# Antibody Fv design against a Fructobacillus helix-turn-helix transcriptional regulator

The target was a helix-turn-helix transcriptional regulator from Fructobacillus: MISFKSKYSWSIEEICKNVGFSRQTFEAHWRNHKWFPKPYFKSGNLVLYRGTKIEEFVEKIEKHGGV

The starting Fv, numbered sequentially along each chain, was: VH: QVQLKESGPGLVAPSQSLSITCTVSGFSLTDVFMNWVRQPPEKGLEWLGMIFDDGYTDYNSALKSRLSITKDNSKSQVFLKMNSLQTDDTARYYCAMIKKGTEDEYWGQGTLVTVSA VL: NIMMTQSPSSLAVSAGEKVTMSCKSSQSLNIPGIGKSDLAWYQQKPGQSPKLLIYWASNRASGVPDRFTGSGSGTDFTLTINSVQTEDLAVYYCHQSFRGQTFGGGTKLEIK

The predicted pose of the binder on its target:
Amino acid sequence: MISFKSKYSWSIEEICKNVGFSRQTFEAHWRNHKWFPKPYFKSGNLVLYRGTKIEEFVEKIEKHGGV
Amino acid sequence: QVQLKESGPGLVAPSQSLSITCTVSGFSLTDVFMNWVRQPPEKGLEWLGMIFDDGYTDYNSALKSRLSITKDNSKSQVFLKMNSLQTDDTARYYCAMIKKGTEDEYWGQGTLVTVSA
Amino acid sequence: NIMMTQSPSSLAVSAGEKVTMSCKSSQSLNIPGIGKSDLAWYQQKPGQSPKLLIYWASNRASGVPDRFTGSGSGTDFTLTINSVQTEDLAVYYCHQSFRGQTFGGGTKLEIK
């Protein structure tokens, strides 16, 4: 798993591959989490997240146990 | 009321392709994730693949080269295609629905597909 | 691929008895930072479609009686039925959705 700060832009597929979990796990536990960032870009089926914002989310869930 | 109904060919010859349709009522296909699962007679469950609300697909890696899952949102239909059938592909084939944003699951009754010469 | 191993493969008990069955995964199912595991239990009664009983290792699905209890984390999970009823005759499958999806081989529960 590389730091999400290593890239400016992350697709859902890239996020799942970097963490090592399924799209189903992402949809159930990360995407719907109250602290998960909104995408910075969304057009049709293309959804992109800011790497720094994902890293902030990861740090926050690790600090608080995901609650 | 939510209903899932699988419709398939019943009997298929070896080396041919399987096509099964799952018809969904009670939800729009843009609000759900759809799974395909099979069960050989007297055996356990095997996941085949999943199609998400946006059309992204995820497949069982052992079967991926033979599988295609597609959907038609306007017809409320999800399609399973499997190529190069053999007798060990004989099973009951289920579609199952997960309501997006929840853990609510709904299963069809399944359709029996027999692969025999 | 994550392998799922269930034990025992079958067991028989009298109504009212406590039943415990095991599920082990070849890799951790813990979701990073969330404190949950992507482990589910399904019940399949004879002639019926599978029914979700437990999700995220310990959460009962809607309408599932509280005699069904899921526990465990990481790689080791348990389904417990505190007071088995005759309608609990079924095969029980564990299931992971952390990487792809995999069902265990099942535990067949017989009554008597």
């Amino acid at each position: 798993m590389i730091s999400f700060k290593s890239k400016y832009s992350w697709s859902i597929e890239e996020i799942c591959k970097n963490v090592g979990f399924s799209r189903q796990t992402f949809e159930a536990h990360w995407r719907n989490h109250k602290w998960f960032p909104k995408p910075y870009f969304k057009s049709g089926n293309l959804v992109l997240y800011r790497g720094t914002k994902i890293e902030e989310f990861v740090e926050k869930i690790e600090k608080h146990g995901g609650v | 009321q939510v209903q899932l109904k699988e419709s398939g060919p019943g009997l298929v010859a070896p080396s041919q392709s399987l096509s099964i349709t799952c018809t969904v009522s009670g939800f729009s296909l843009t609000d759900v994730f759809m799974n395909w699962v099979r069960q050989p007679p007297e055996k356990g469950l095997e996941w085949l693949g999943m199609i998400f609300d946006d059309g992204y697909t995820d497949y069982n890696s052992a079967l991926k080269s033979r599988l295609s899952i597609t959907k038609d949102n306007s017809k409320s239909q999800v399609f399973l295609k499997m190529n190069s059938l053999q007798t060990d592909d004989t099973a009951r084939y289920y579609c199952a629905m997960i309501k997006k944003g929840t853990e609510d699951e709904y299963w069809g009754q399944g359709t029996l597909v027999t692969v025999s010469a | 691929n994550i392998m799922m191993t269930q034990s025992p493969s079958s067991l028989a008990v009298s109504a009212g008895e406590k039943v415990t069955m095991s599920c082990k995964s070849s890799q951790s199912l813990n979701i990073p930072g969330i404190g949950k595991s992507d482990l589910a239990w399904y019940q399949q009664k004879p002639g019926q479609s599978p029914k979700l009983l437990i999700y995220w290792a310990s959460n009962r699905a809607s309408g599932v009686p509280d005699r069904f209890t899921g526990s465990g984390s990481g790689t080791d999970f348990t389904l417990t039925i505190n007071s088995v009823q005759t309608e609990d005759l079924a095969v029980y499958y564990c299931h992971q959705s952390f990487r792809g999806q995999t069902f265990g081989g099942g535990t067949k529960l017989e009554i008597k």

All structures and binding outcomes here were computed predictions, not laboratory measurements.

Trial 1. Heavy Phe33Met + light Gly35Asp scored far below the starting design. Heavy Phe33 had rested against target Glu27, while light Gly35 had only grazed target Gly65. The variant could not be placed reliably on the target, so its contacts could not explain the loss.

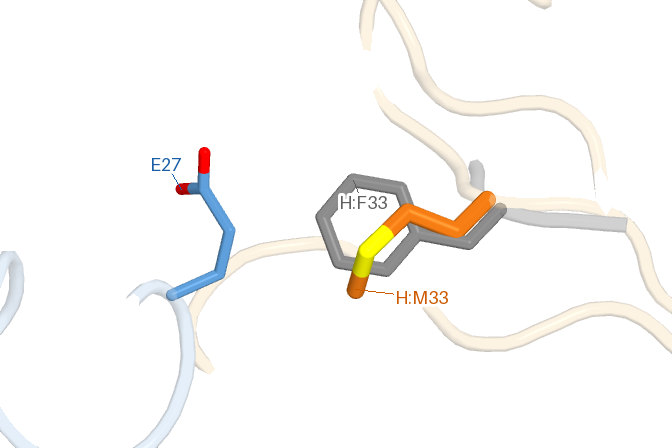
Heavy Phe33Met beside target Glu27, with the old side chain gray, the new one orange and the target blue. Dashes in these pictures mark polar contacts in a single prediction; only those that persist from model to model count as bonds in the text.

Trial 2. Light Gly33Pro came out about level with the starting design and was not kept. Glycine's backbone hydrogen bond to target Gly66 gave way to proline packing against target Trp30, Val58, Ile61 and Glu62. Light Pro32 gained a backbone hydrogen bond to target Trp30, but light Asp38 lost contacts, so gains and losses may have cancelled.

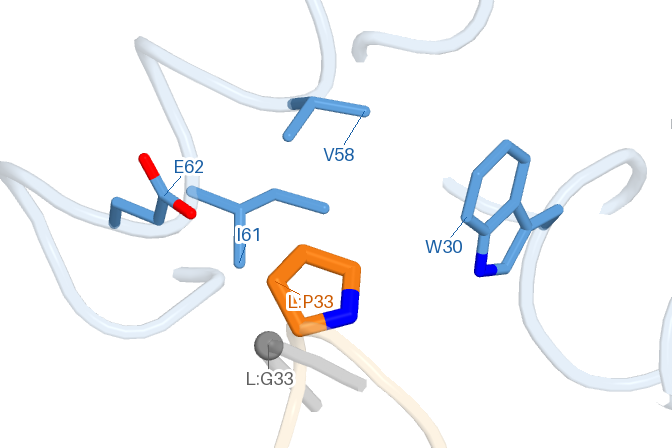
Light Gly33Pro with target Trp30, Val58, Ile61 and Glu62.

Trial 3. Light Gly33Pro + light Gly35Leu came out ahead in the prediction and became the working design. Proline made the same contacts as before, while leucine packed against target Gly65 and Gly66 and formed a backbone hydrogen bond with the latter. Since proline alone had been neutral, leucine seemed to supply the gain in this pairing, perhaps by restoring a hold on the target's tail.

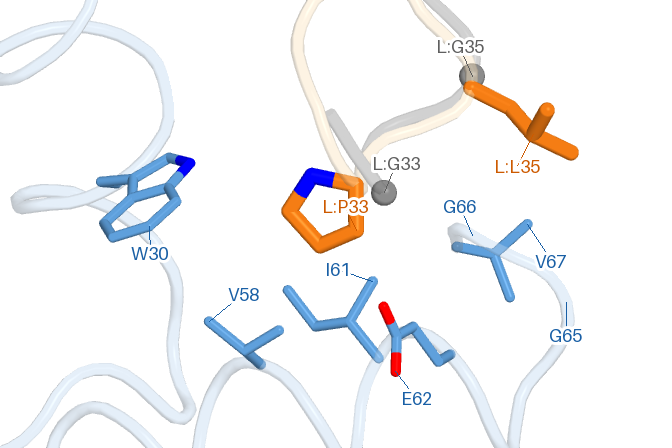
Light Gly33Pro + light Gly35Leu with target Trp30, Val58, Ile61, Glu62, Gly65 and Gly66.

Trial 4. Heavy Tyr56Ile scored below the working design. Tyrosine had lain against target Arg23, which isoleucine hardly reached, and light Pro32 also lost target Val19. A broad aromatic ring probably covered the arginine better than a short, branched side chain.

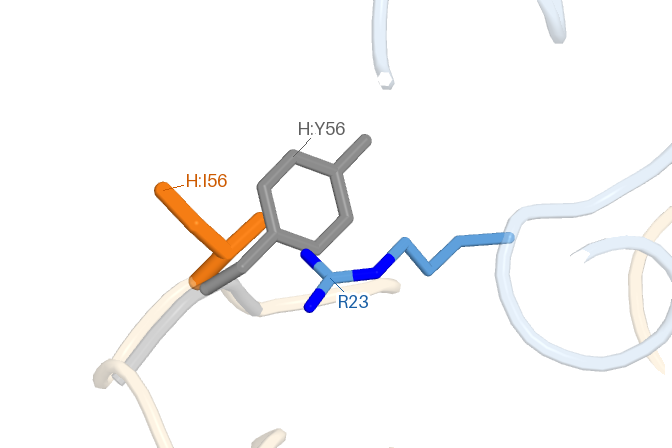
Heavy Tyr56Ile beside target Arg23.

Trial 5. Heavy Tyr56Arg + light Pro33Lys fell far behind in the prediction. The arginine brought a positive charge close to target Arg23. The lysine formed a salt bridge with target Glu62 but gave up proline's contact with target Trp30. Charge repulsion and a looser loop were both plausible causes, and the pair did not separate them.

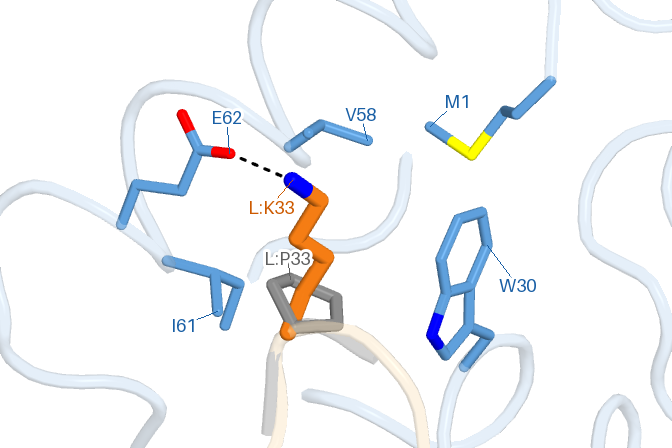
Light Pro33Lys with target Met1, Trp30, Val58, Ile61 and Glu62.

Trial 6. With heavy Asp53Asn, the Fv scored far below the working design. Aspartate had formed a salt bridge with target Arg23, despite lying near the like charge of target Glu27. Its similarly sized, neutral replacement left no dependable binding arrangement, suggesting that the attraction mattered more than the repulsion.

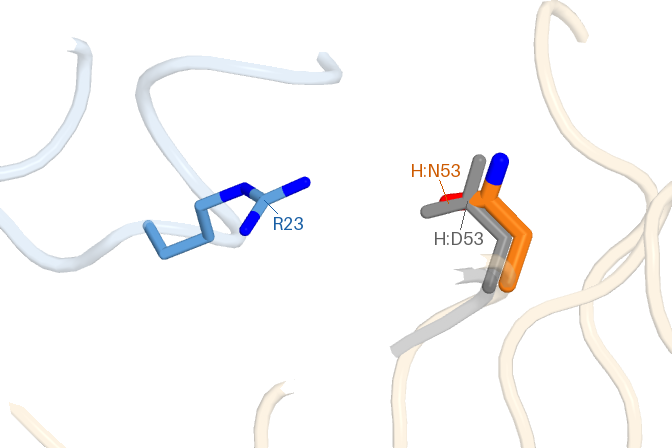
Heavy Asp53Asn beside target Arg23.

Trial 7. Light Phe98Tyr left the prediction essentially unchanged, and phenylalanine stayed. Both rings packed against target Phe21, and both backbones bonded to target Ser22. Tyrosine showed another backbone hydrogen bond to that serine, but its hydroxyl apparently added little.

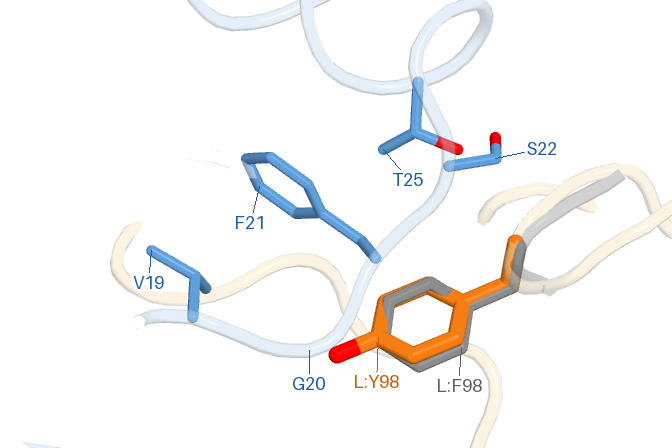
Light Phe98Tyr with target Val19, Gly20, Phe21, Ser22 and Thr25.

Trial 8. Light Ile31Val came out far ahead in the prediction and joined the working design. Valine touched the same target residues, Phe21, Thr25 and His29, but its neighbours rearranged. Light Ile34 left target His29 and gained target Glu62 and Gly65. Light Leu35 took over that histidine, giving up target Gly65 and its hydrogen bond to target Gly66. Removing one carbon may have let the CDR-L1 loop settle more comfortably.

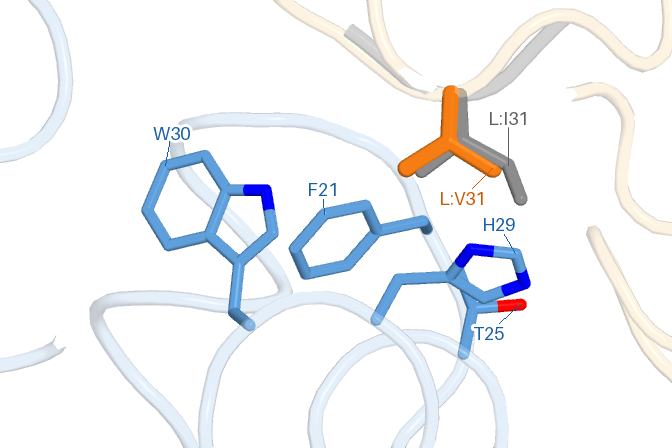
Light Ile31Val with target Phe21, Thr25, His29 and Trp30.

Trial 9. Light Ile34Leu scored about the same as the working design and was not adopted. Leucine kept the contact with target Glu62 but lost target Ile61 and Gly65, suggesting that those two contacts were dispensable at this position.

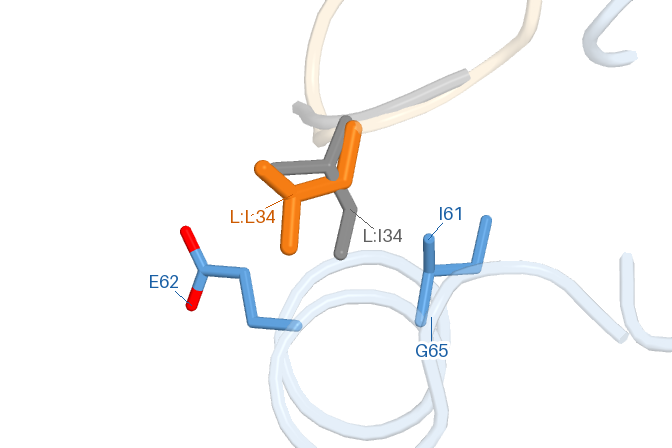
Light Ile34Leu with target Ile61, Glu62 and Gly65.

Trial 10. Heavy Asp54Asn + light Asp38Glu came out far behind in the prediction. The Fv shifted on the target. Heavy Asn54 met target Glu27 and Arg31 instead of Arg23 and Asn45, heavy Asp53 moved its salt bridge from target Arg23 to Arg31, and light Glu38 bonded to target His29 instead of Thr25. Losing the grip on target Arg23 was a likely cause, although neither replacement was isolated.

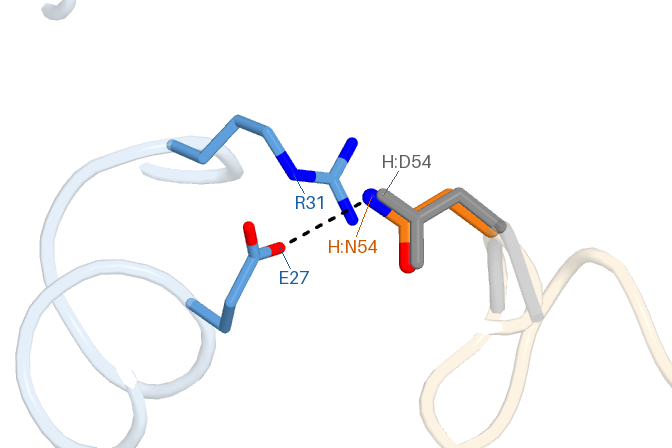
Heavy Asp54Asn with target Glu27 and Arg31, the old binder laid onto the new pose.

Trial 11. Heavy Tyr56Gln + light Pro33Phe scored far below the working design. Glutamine traded ring packing on target Arg23 for a hydrogen bond. Phenylalanine added target Met1 and Trp30 to proline's contacts, but light Ile34 lost target Glu62 and Gly65, and heavy Phe52 lost target Glu27. Either replacement could have disturbed the fit.

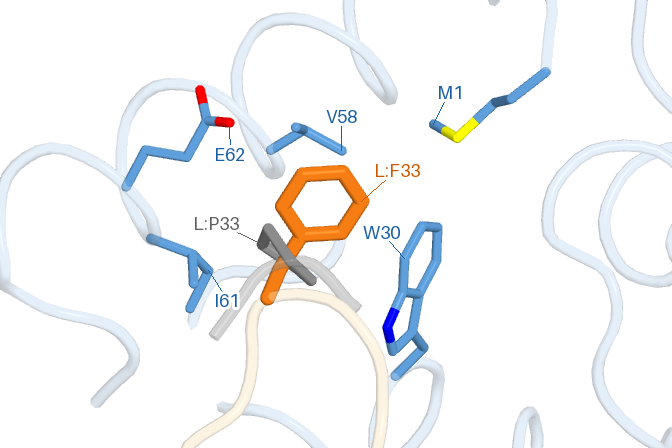
Light Pro33Phe with target Met1, Trp30, Val58, Ile61 and Glu62.

Trial 12. Light Ser37Thr + light Arg99Leu also finished far behind in the prediction. Serine had only brushed target His29, and threonine found no lasting partner. Leucine could not supply arginine's hydrogen bond to the backbone of target Gly20. That loss may have contributed, as may a rearrangement that returned light Ile34 to target His29.

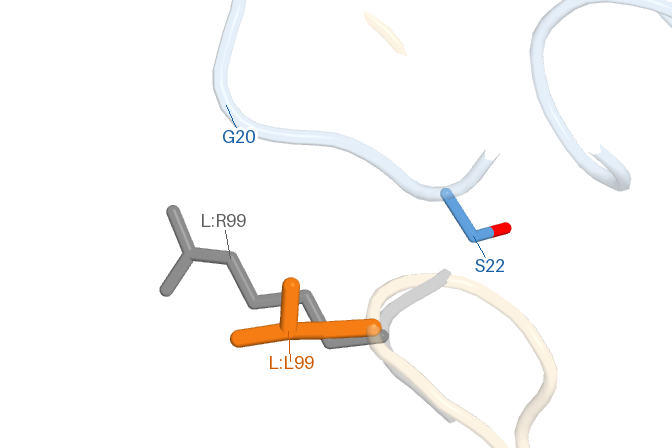
Light Arg99Leu with target Gly20 and Ser22.

Trial 13. Light Pro32Leu scored far below the working design. Proline had packed against target Val19 and bonded through its backbone to target Trp30. Leucine kept only a glancing contact with the tryptophan, and light Ile34 and Leu35 changed partners. The proline ring probably helped hold the loop in shape.

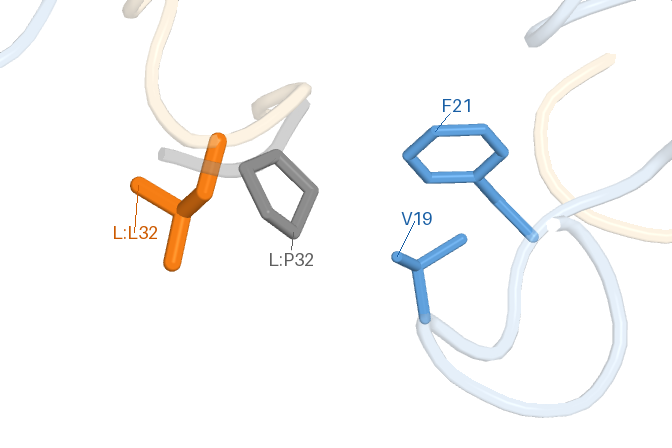
Light Pro32Leu with target Val19 and Phe21.

Trial 14. The prediction put light Pro33Asn far behind. Asparagine retained target Ile61 but lost Val58 and Glu62, and light Ile34 and Leu35 again shifted their contacts. A more flexible, polar residue seemed poorly suited to this largely nonpolar patch.

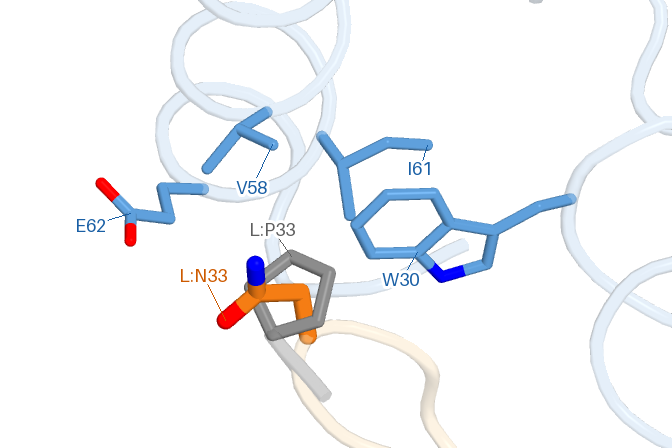
Light Pro33Asn with target Trp30, Val58, Ile61 and Glu62.

Trial 15. Light Asp38Glu + light Phe98Leu scored below the working design. Leucine preserved phenylalanine's contacts with target Phe21 and Ser22. Glutamate kept the hydrogen bond to target Thr25 and added one to His29, while light Ile34 left target Ile61, Glu62 and Gly65 for that histidine. The rearrangement may have outweighed the added bond.

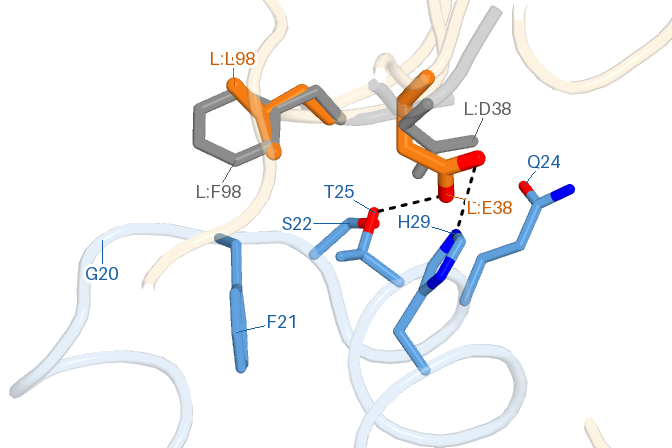
Light Asp38Glu + light Phe98Leu with target Phe21, Ser22, Thr25 and His29.

Trial 16. On its own, light Asp38Glu came out behind in the prediction, enough to account for the previous result. It again bonded to target Thr25 and His29, but light Pro33 and Ile34 both lost target Glu62. The longer acid probably nudged the loop out of position.

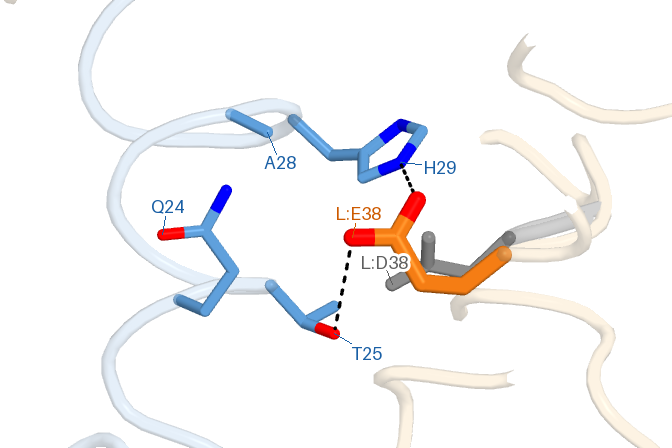
Light Asp38Glu with target Gln24, Thr25, Ala28 and His29.

Trial 17. Light Pro32Tyr + light Asp38Glu scored below the working design. Tyrosine kept proline's contacts, added packing on target Met1 and Val58, and hydrogen-bonded to target Glu62, which light Pro33 and Ile34 again lost. Glutamate bonded to target His29 in place of Thr25. The setback resembled that of glutamate alone, so tyrosine may have been better tolerated here than leucine.

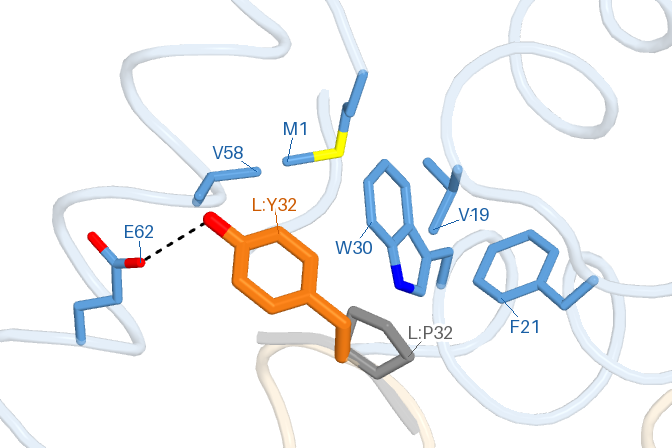
Light Pro32Tyr with target Met1, Val19, Trp30, Val58 and Glu62.

The best design carried light Ile31Val + light Gly33Pro + light Gly35Leu and scored far above the start, with a confidently predicted interface: VH: QVQLKESGPGLVAPSQSLSITCTVSGFSLTDVFMNWVRQPPEKGLEWLGMIFDDGYTDYNSALKSRLSITKDNSKSQVFLKMNSLQTDDTARYYCAMIKKGTEDEYWGQGTLVTVSA VL: NIMMTQSPSSLAVSAGEKVTMSCKSSQSLNVPPILKSDLAWYQQKPGQSPKLLIYWASNRASGVPDRFTGSGSGTDFTLTINSVQTEDLAVYYCHQSFRGQTFGGGTKLEIK

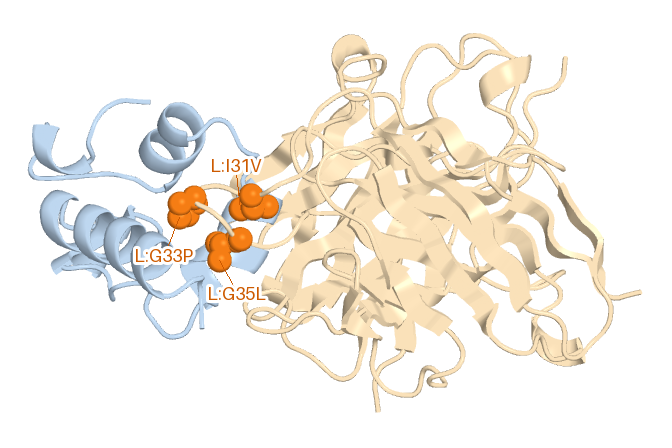
The final complex, with the target pale blue, the binder pale orange and the side chains changed from the start as orange spheres.

On the heavy chain, the predictions favored acids and aromatic rings around target Arg23. Heavy Asp53 and Asp54 supplied salt bridges, and heavy Phe52 and Tyr56 supplied packing. Heavy Phe33 and Met50 covered target Glu27 and Gln24, respectively. Every variant that neutralized either acid or replaced heavy Tyr56 fell behind, although only heavy Asp53Asn and Tyr56Ile were tried alone.

On the light chain, they favored a compact, nonpolar loop. Light Val31 lay against target Phe21, Thr25 and His29, light Pro32 against target Val19 and Trp30, and light Pro33 against target Val58, Ile61 and Glu62, followed by isoleucine or leucine at light 34 and leucine at light 35. The short light Asp38 bonded to target Thr25, light Trp56 to target His29, and light Arg99 to target Gly20, while light 98 accepted phenylalanine or tyrosine against target Phe21. The predictions argued against leucine at light 32, asparagine at light 33 and glutamate at light 38, and, less certainly, against lysine or phenylalanine at light 33. Preserving the fit of the whole loop appeared to matter more than adding contacts at any one position.